# Designing a minibinder against a Streptococcus phage-domain protein

The target is a conserved phage C-terminal domain-containing protein from Streptococcus.

Target sequence: NTVLELEKVQTNKIDINDTDNNNIKSICQEVITYLNQVTKKNFNKNTASHHKYIKARLKEGYELKDFKHVVNVMAATWMGTDYERYLQPQTLFGNKFDSYLNRSIPKNIRSFASAVDERLGF

Starting binder: SEKEIAKRILEKLKKVVGDSSDELKEYKKMLDNEDNDEDLAIVIIYNVAKRFAKAMSGGSGSPEAELLKKIIAKAMQ

All structures here are computed rather than measured, and every verdict on binding is a prediction drawn from the modeled interface.

## 1. Asn36→Asp

Asn36→Asp gives a poorer predicted binder than the starting design, which remains the incumbent. This binder loop residue normally touches target Tyr34 and hydrogen-bonds to Lys68. Aspartate might seem a natural partner for lysine, but it holds neither contact, so the neutral amide appears to fit better.

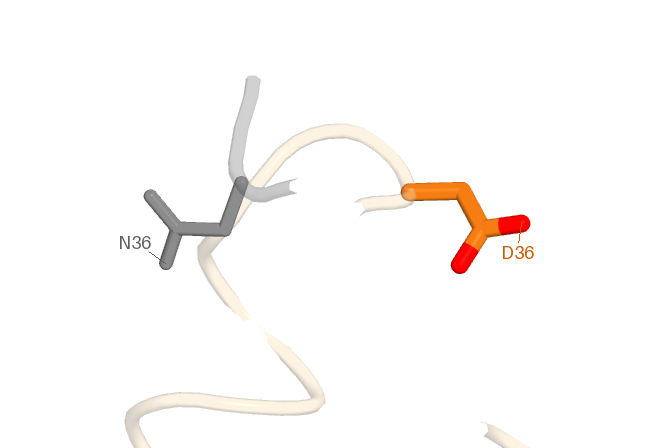
Asn36→Asp, old binder overlaid on the new pose, with the old side chain gray and the new one orange; no target residue (blue elsewhere) is near enough to draw. Each close-up shows one of several predicted models, with close polar atoms joined by dashes; some don't hold up in repeat predictions, and the text doesn't count them.

## 2. Leu67→Glu

With Leu67→Glu, predicted binding is about the same, and the incumbent stays. The helix 4 leucine rests against target Arg119, whereas glutamate finds no lasting partner. Binder Leu40 also leaves target Tyr34, yet the model tolerates these losses.

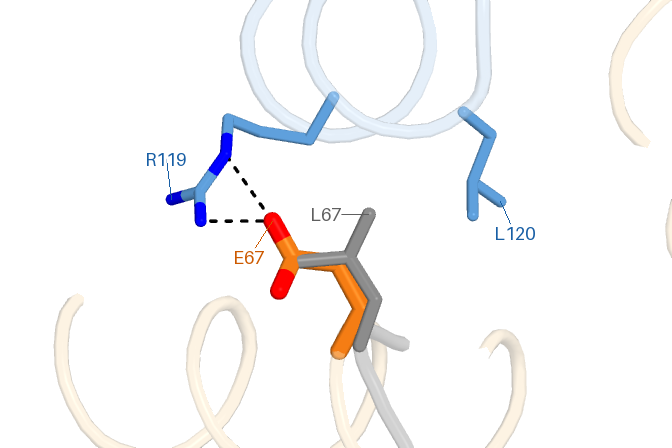
Leu67→Glu beside target Arg119 and Leu120.

## 3. Ile71→Leu

Ile71→Leu makes no real difference to predicted binding and is not kept. Leucine retains this helix 4 position's contacts with target Phe112 and Arg119 and adds Ala115 and Val116, while binder Leu67 reaches target Leu120. Touching more residues does not necessarily mean fitting better.

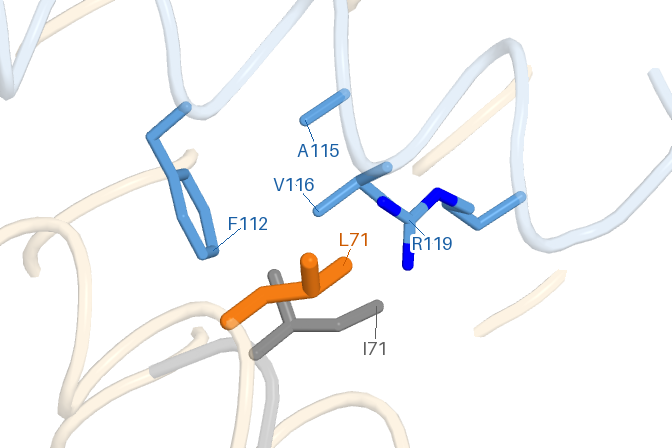
Ile71→Leu with target Phe112, Ala115, Val116 and Arg119.

## 4. Arg8→Val + Lys12→Leu + Tyr46→Met

This variant is a poorer predicted binder and is dropped. In binder helix 1, Arg8 had a salt bridge to target Asp117 and touched Phe122, while Lys12 lay against Leu120 and Phe122. Their shorter, uncharged replacements lose all of this. In helix 3, Met46 keeps target Ile109 and Phe112 and adds Ala76. The helix 1 losses are a plausible cause, though no mutation is isolated.

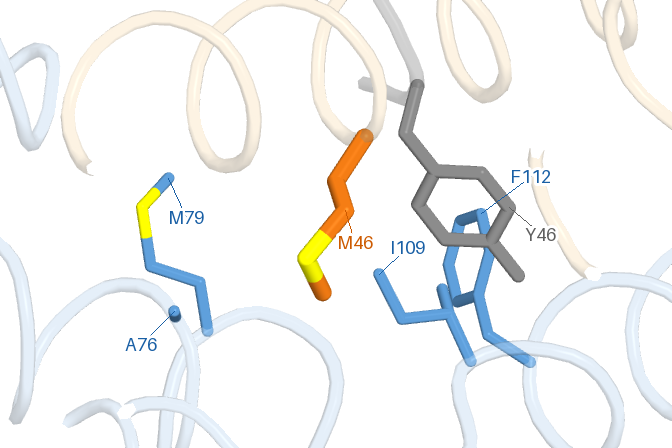
Tyr46→Met, old binder overlaid on the new pose, with target Ala76, Met79, Ile109 and Phe112.

## 5. Ile9→Val + Lys50→Met + Lys74→Glu

The result is a better predicted binder, which becomes the incumbent. Val9 in helix 1 keeps target Val116 and trades Phe122 for Asp117. Met50 in helix 3 gives up a hydrogen bond to the target's Met79 backbone and only grazes Gly80. In helix 4, Glu74 forms a salt bridge with target Arg119, where lysine had no steady partner.

Binder Lys12 also gains a salt bridge and a backbone hydrogen bond with target Asp117. Better charge pairing may explain the gain, but the credit belongs to the set.

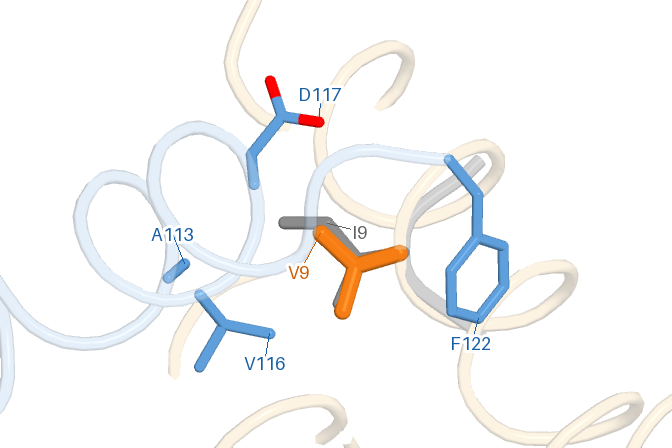
Ile9→Val with target Ala113, Val116, Asp117 and Phe122.

## 6. Glu26→Lys + Asp39→Asn + Asn47→Gln

Together these make a far poorer predicted binder, so the incumbent stands. Reversing the charge at position 26 in helix 2 replaces contacts with target Gln37 and Lys40 with a salt bridge to Glu84. Binder Glu23 and Tyr27 lose Lys40 too.

In helix 3, Asn39 lacks aspartate's salt bridge to target Arg110 and its contact with Ile105. Gln47 shifts its hydrogen bond from the target's Val38 backbone to that of Met79. Removing acids that face basic residues probably contributes to the fall.

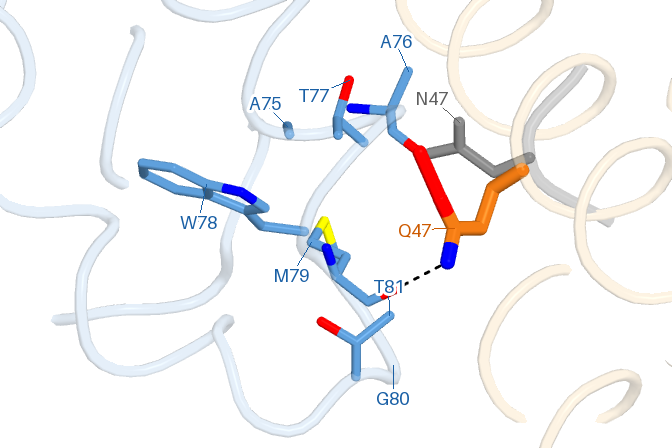
Asn47→Gln, old binder overlaid on the new pose, beside the target stretch from Ala75 to Thr81.

## 7. Ile71→Met

Ile71→Met yields a better predicted binder and takes over as incumbent. Methionine keeps target Phe112, Val116 and Arg119 and adds Ala115, while binder Ile42 and Ile45 gain target Ala113 and Val116, respectively. Leucine reached the same residues on the earlier background without benefit. Methionine's flexible, unbranched chain may settle more comfortably along this target helix.

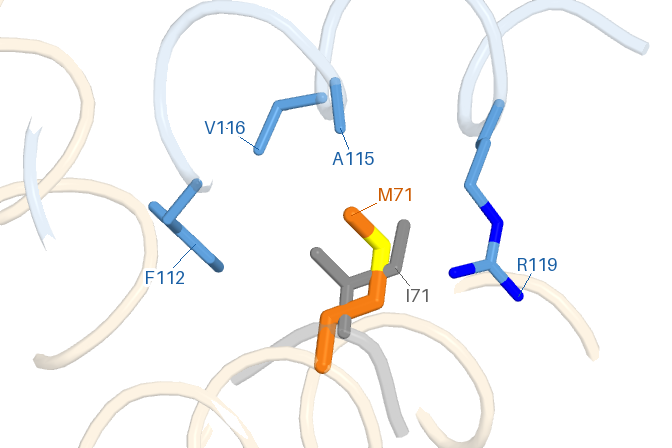
Ile71→Met against target Phe112, Ala115, Val116 and Arg119.

## 8. Leu13→His + Asp39→Thr + Gly59→Lys

A poorer predicted binder results, and the mutations are discarded. Polar His13 in helix 1 loses leucine's hydrophobic contact with target Leu120. Thr39 touches target Asn72, Val73 and Ile105 but cannot form the Arg110 salt bridge. Binder loop position 59 has no steady contact either way. Both replacements of Asp39 belong to weaker predicted variants, which suggests its charge matters, although other mutations accompany each.

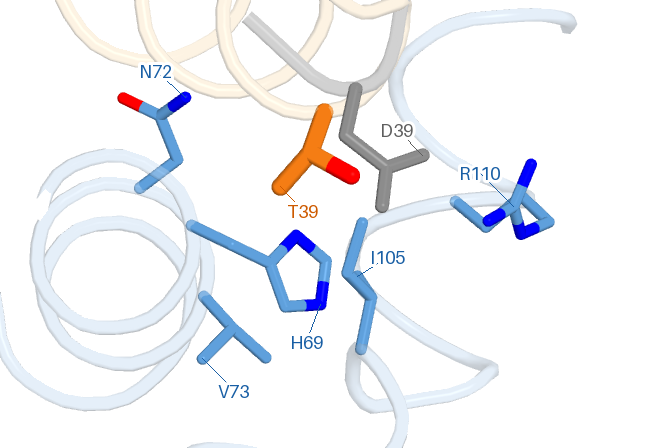
Asp39→Thr with target His69, Asn72, Val73, Ile105 and Arg110.

## 9. Leu40→Met

Leu40→Met is a poorer predicted binder than the incumbent and is set aside. The helix 3 leucine sits against target Tyr34, whereas methionine merely brushes Tyr34 and Asn72. Binder Met30 loses Tyr34 as well. Leucine's branched shape seems to support packing around this ring better.

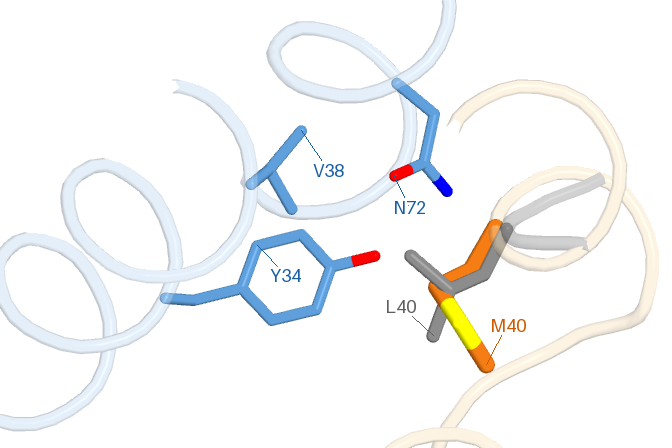
Leu40→Met near target Tyr34, Val38 and Asn72.

## 10. Glu64→Lys

Glu64→Lys leaves predicted binding essentially unchanged, so the incumbent holds. Both side chains touch target Leu120 from helix 4, and lysine also reaches Phe122. Neither forms a salt bridge with the target, which may be why the charge matters little.

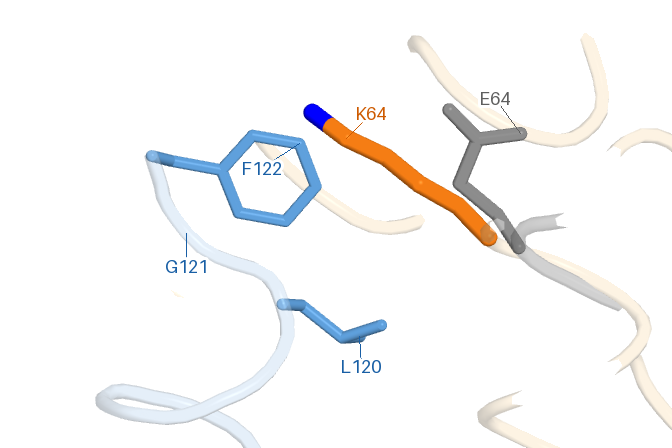
Glu64→Lys with target Leu120, Gly121 and Phe122.

## 11. Lys12→Arg + Tyr27→Trp + Asp35→Lys

This combination is a poorer predicted binder and is not adopted. Arg12 keeps the positive charge but leaves target Asp117, touching Phe122 and hydrogen-bonding to the Leu120 and Gly121 backbone. Trp27 in helix 2 keeps target Lys40 and adds Val38.

Lys35 loses the loop's faint contact with target Lys68. Binder Glu34 now pairs with that lysine, while Asn36 loses its hydrogen bond to it. The new interactions apparently do not repay the lost ones.

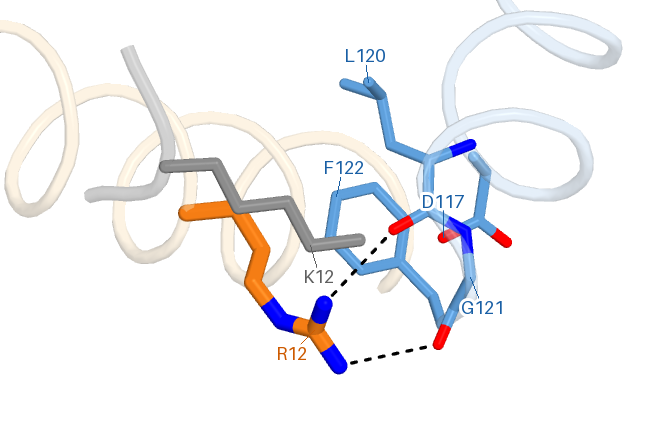
Lys12→Arg with target Asp117, Leu120, Gly121 and Phe122.

## 12. Leu13→Phe + Met30→His + Ile45→Trp

The variant is a far poorer predicted binder and is rejected. Phe13 moves from target Leu120 to Phe122, and His30 in helix 2 loses methionine's contacts with Tyr34 and Gln37. Trp45 in helix 3 keeps target Ala113 and Val116 and extends to Phe122. The whole pose shifts, and binder Ile5 and Arg8 lose target Asp117. The larger rings may be too bulky for the original arrangement.

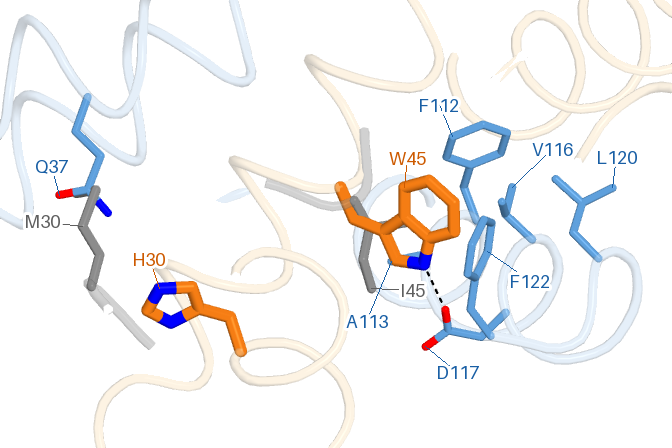
Ile45→Trp and Met30→His, with target residues including Gln37, Ala113, Val116 and Phe122.

## 13. Tyr27→Leu

Tyr27→Leu produces a better predicted binder, the new incumbent. Tyrosine lay against target Lys40, while leucine only skims Gln37. Binder Arg51 now touches Lys40, but the salt bridges from binder Glu26 to Lys40 and from Glu2 to target Arg110 disappear. These contacts do not readily explain the improvement.

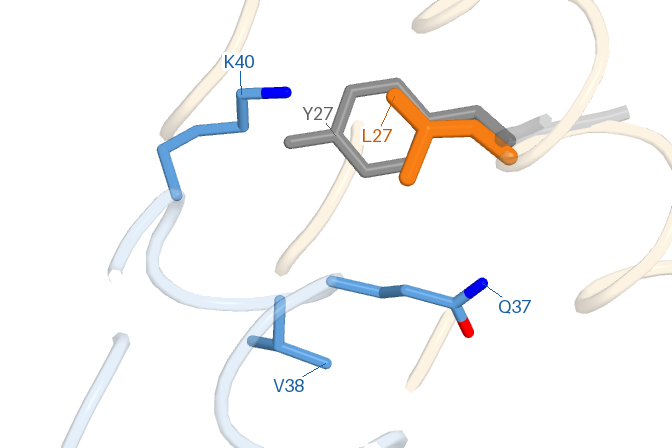
Tyr27→Leu near target Gln37, Val38 and Lys40.

## 14. Met30→Leu + Tyr46→Phe + Leu67→Glu

Here the outcome is a far poorer predicted binder, leaving the incumbent in place. Leu30 still touches target Tyr34 and Gln37, Phe46 still meets Ile109 and Phe112, and Glu67 now forms a salt bridge with Arg119. Binder Ile42 loses target Ala113, but that hardly accounts for so large a drop. Leu67→Glu alone was neutral on the starting design, which casts some suspicion on the other mutations.

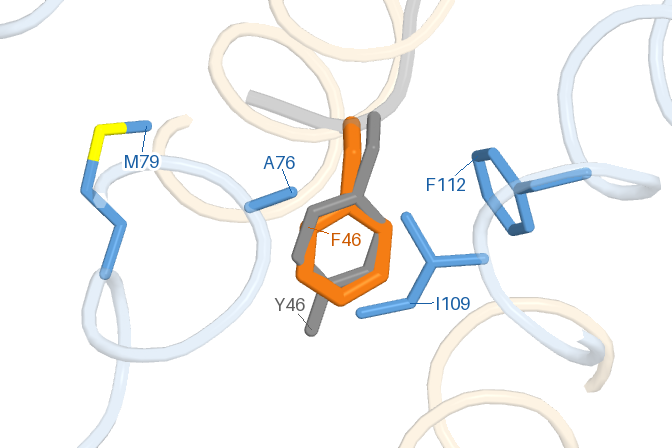
Tyr46→Phe with target Ala76, Met79, Ile109 and Phe112.

## 15. Ile5→Leu

Predicted binding holds level with Ile5→Leu, which is not carried forward. Either isomer touches target Asp117 from helix 1. Salt bridges appear from binder Glu2 to target Arg110 and from Glu23 to Lys40, without evident benefit.

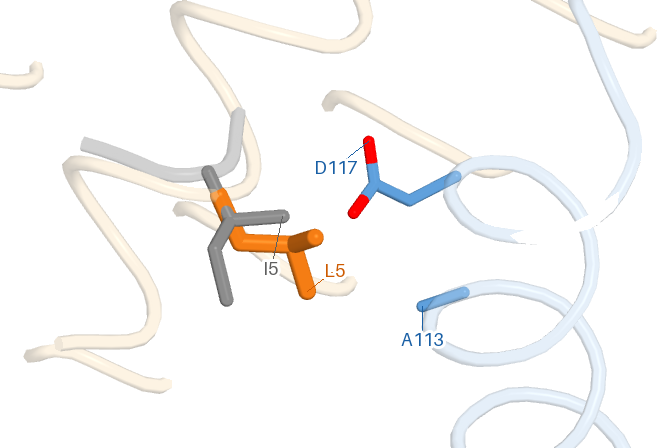
Ile5→Leu beside target Ala113 and Asp117.

## 16. Glu23→Ala + Met30→Leu + Tyr46→Phe

These mutations give a poorer predicted binder and are not retained. Ala23 in helix 2 still touches target Lys40, and Leu30 and Phe46 keep their predecessors' partners. Binder Asn36 loses its hydrogen bond to target Lys68, while binder Glu34 approaches Lys68 and Tyr34 but also the like-charged target Glu30. Met30→Leu + Tyr46→Phe recurs in both this variant and variant 14, so one or both may be costly.

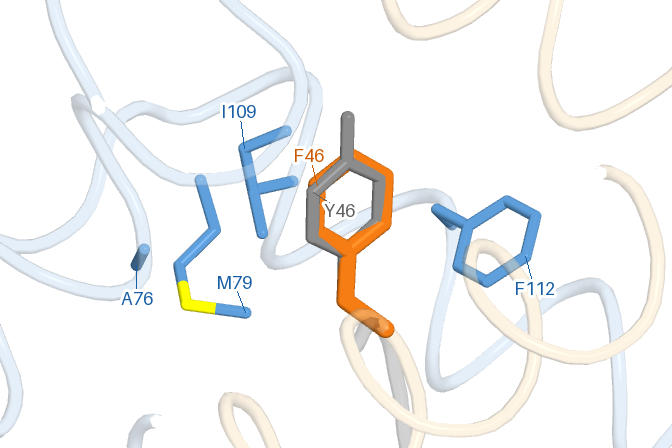
Tyr46→Phe in this variant, with target Ala76, Met79, Ile109 and Phe112.

## The resulting design and what the target favors

The best design is variant 13, carrying Ile9→Val + Tyr27→Leu + Lys50→Met + Ile71→Met + Lys74→Glu. It is a far better predicted binder than the start, with a confidently modeled interface.

Final binder: SEKEIAKRVLEKLKKVVGDSSDELKELKKMLDNEDNDEDLAIVIIYNVAMRFAKAMSGGSGSPEAELLKKMIAEAMQ

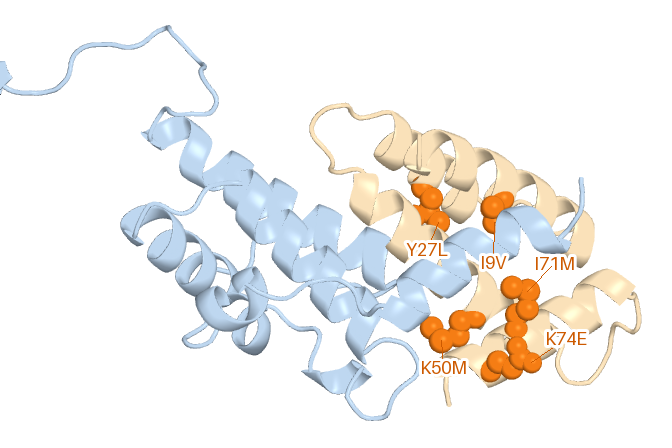
The final complex, target pale blue and binder pale orange, with side chains that differ from the start as orange spheres.

The predictions favor hydrophobic coverage of the target helix bearing Ile109, Phe112, Ala113 and Val116. Binder Ile42, Ile45, Tyr46, Ala49, Met71, Ile72 and Ala75 supply it, with flexible methionine preferred at 71. Binder Val9 and Leu13 extend the coverage to target Val116 and Leu120. Around target Tyr34, the models favor binder Leu40 and, less certainly, Met30. Leucine is preferred over tyrosine at binder position 27, despite making little contact.

The favored polar pairings are binder Arg8 and Lys12 with target Asp117, Asp39 with Arg110, and Asn36 with Lys68. Only Asn36 is tested alone. Glu74 arrives in a beneficial set, but its salt bridge is not a steady feature of the final model. Binder positions 5, 64 and 67 tolerate the single mutations tried.

The predictions argue against aspartate at 36 and methionine at 40. On evidence from combined mutations, they also discourage disturbing the Asp117 and Arg110 pairings, putting bulky rings at 13 and 45, and replacing Met30 and Tyr46 together, even with similar side chains.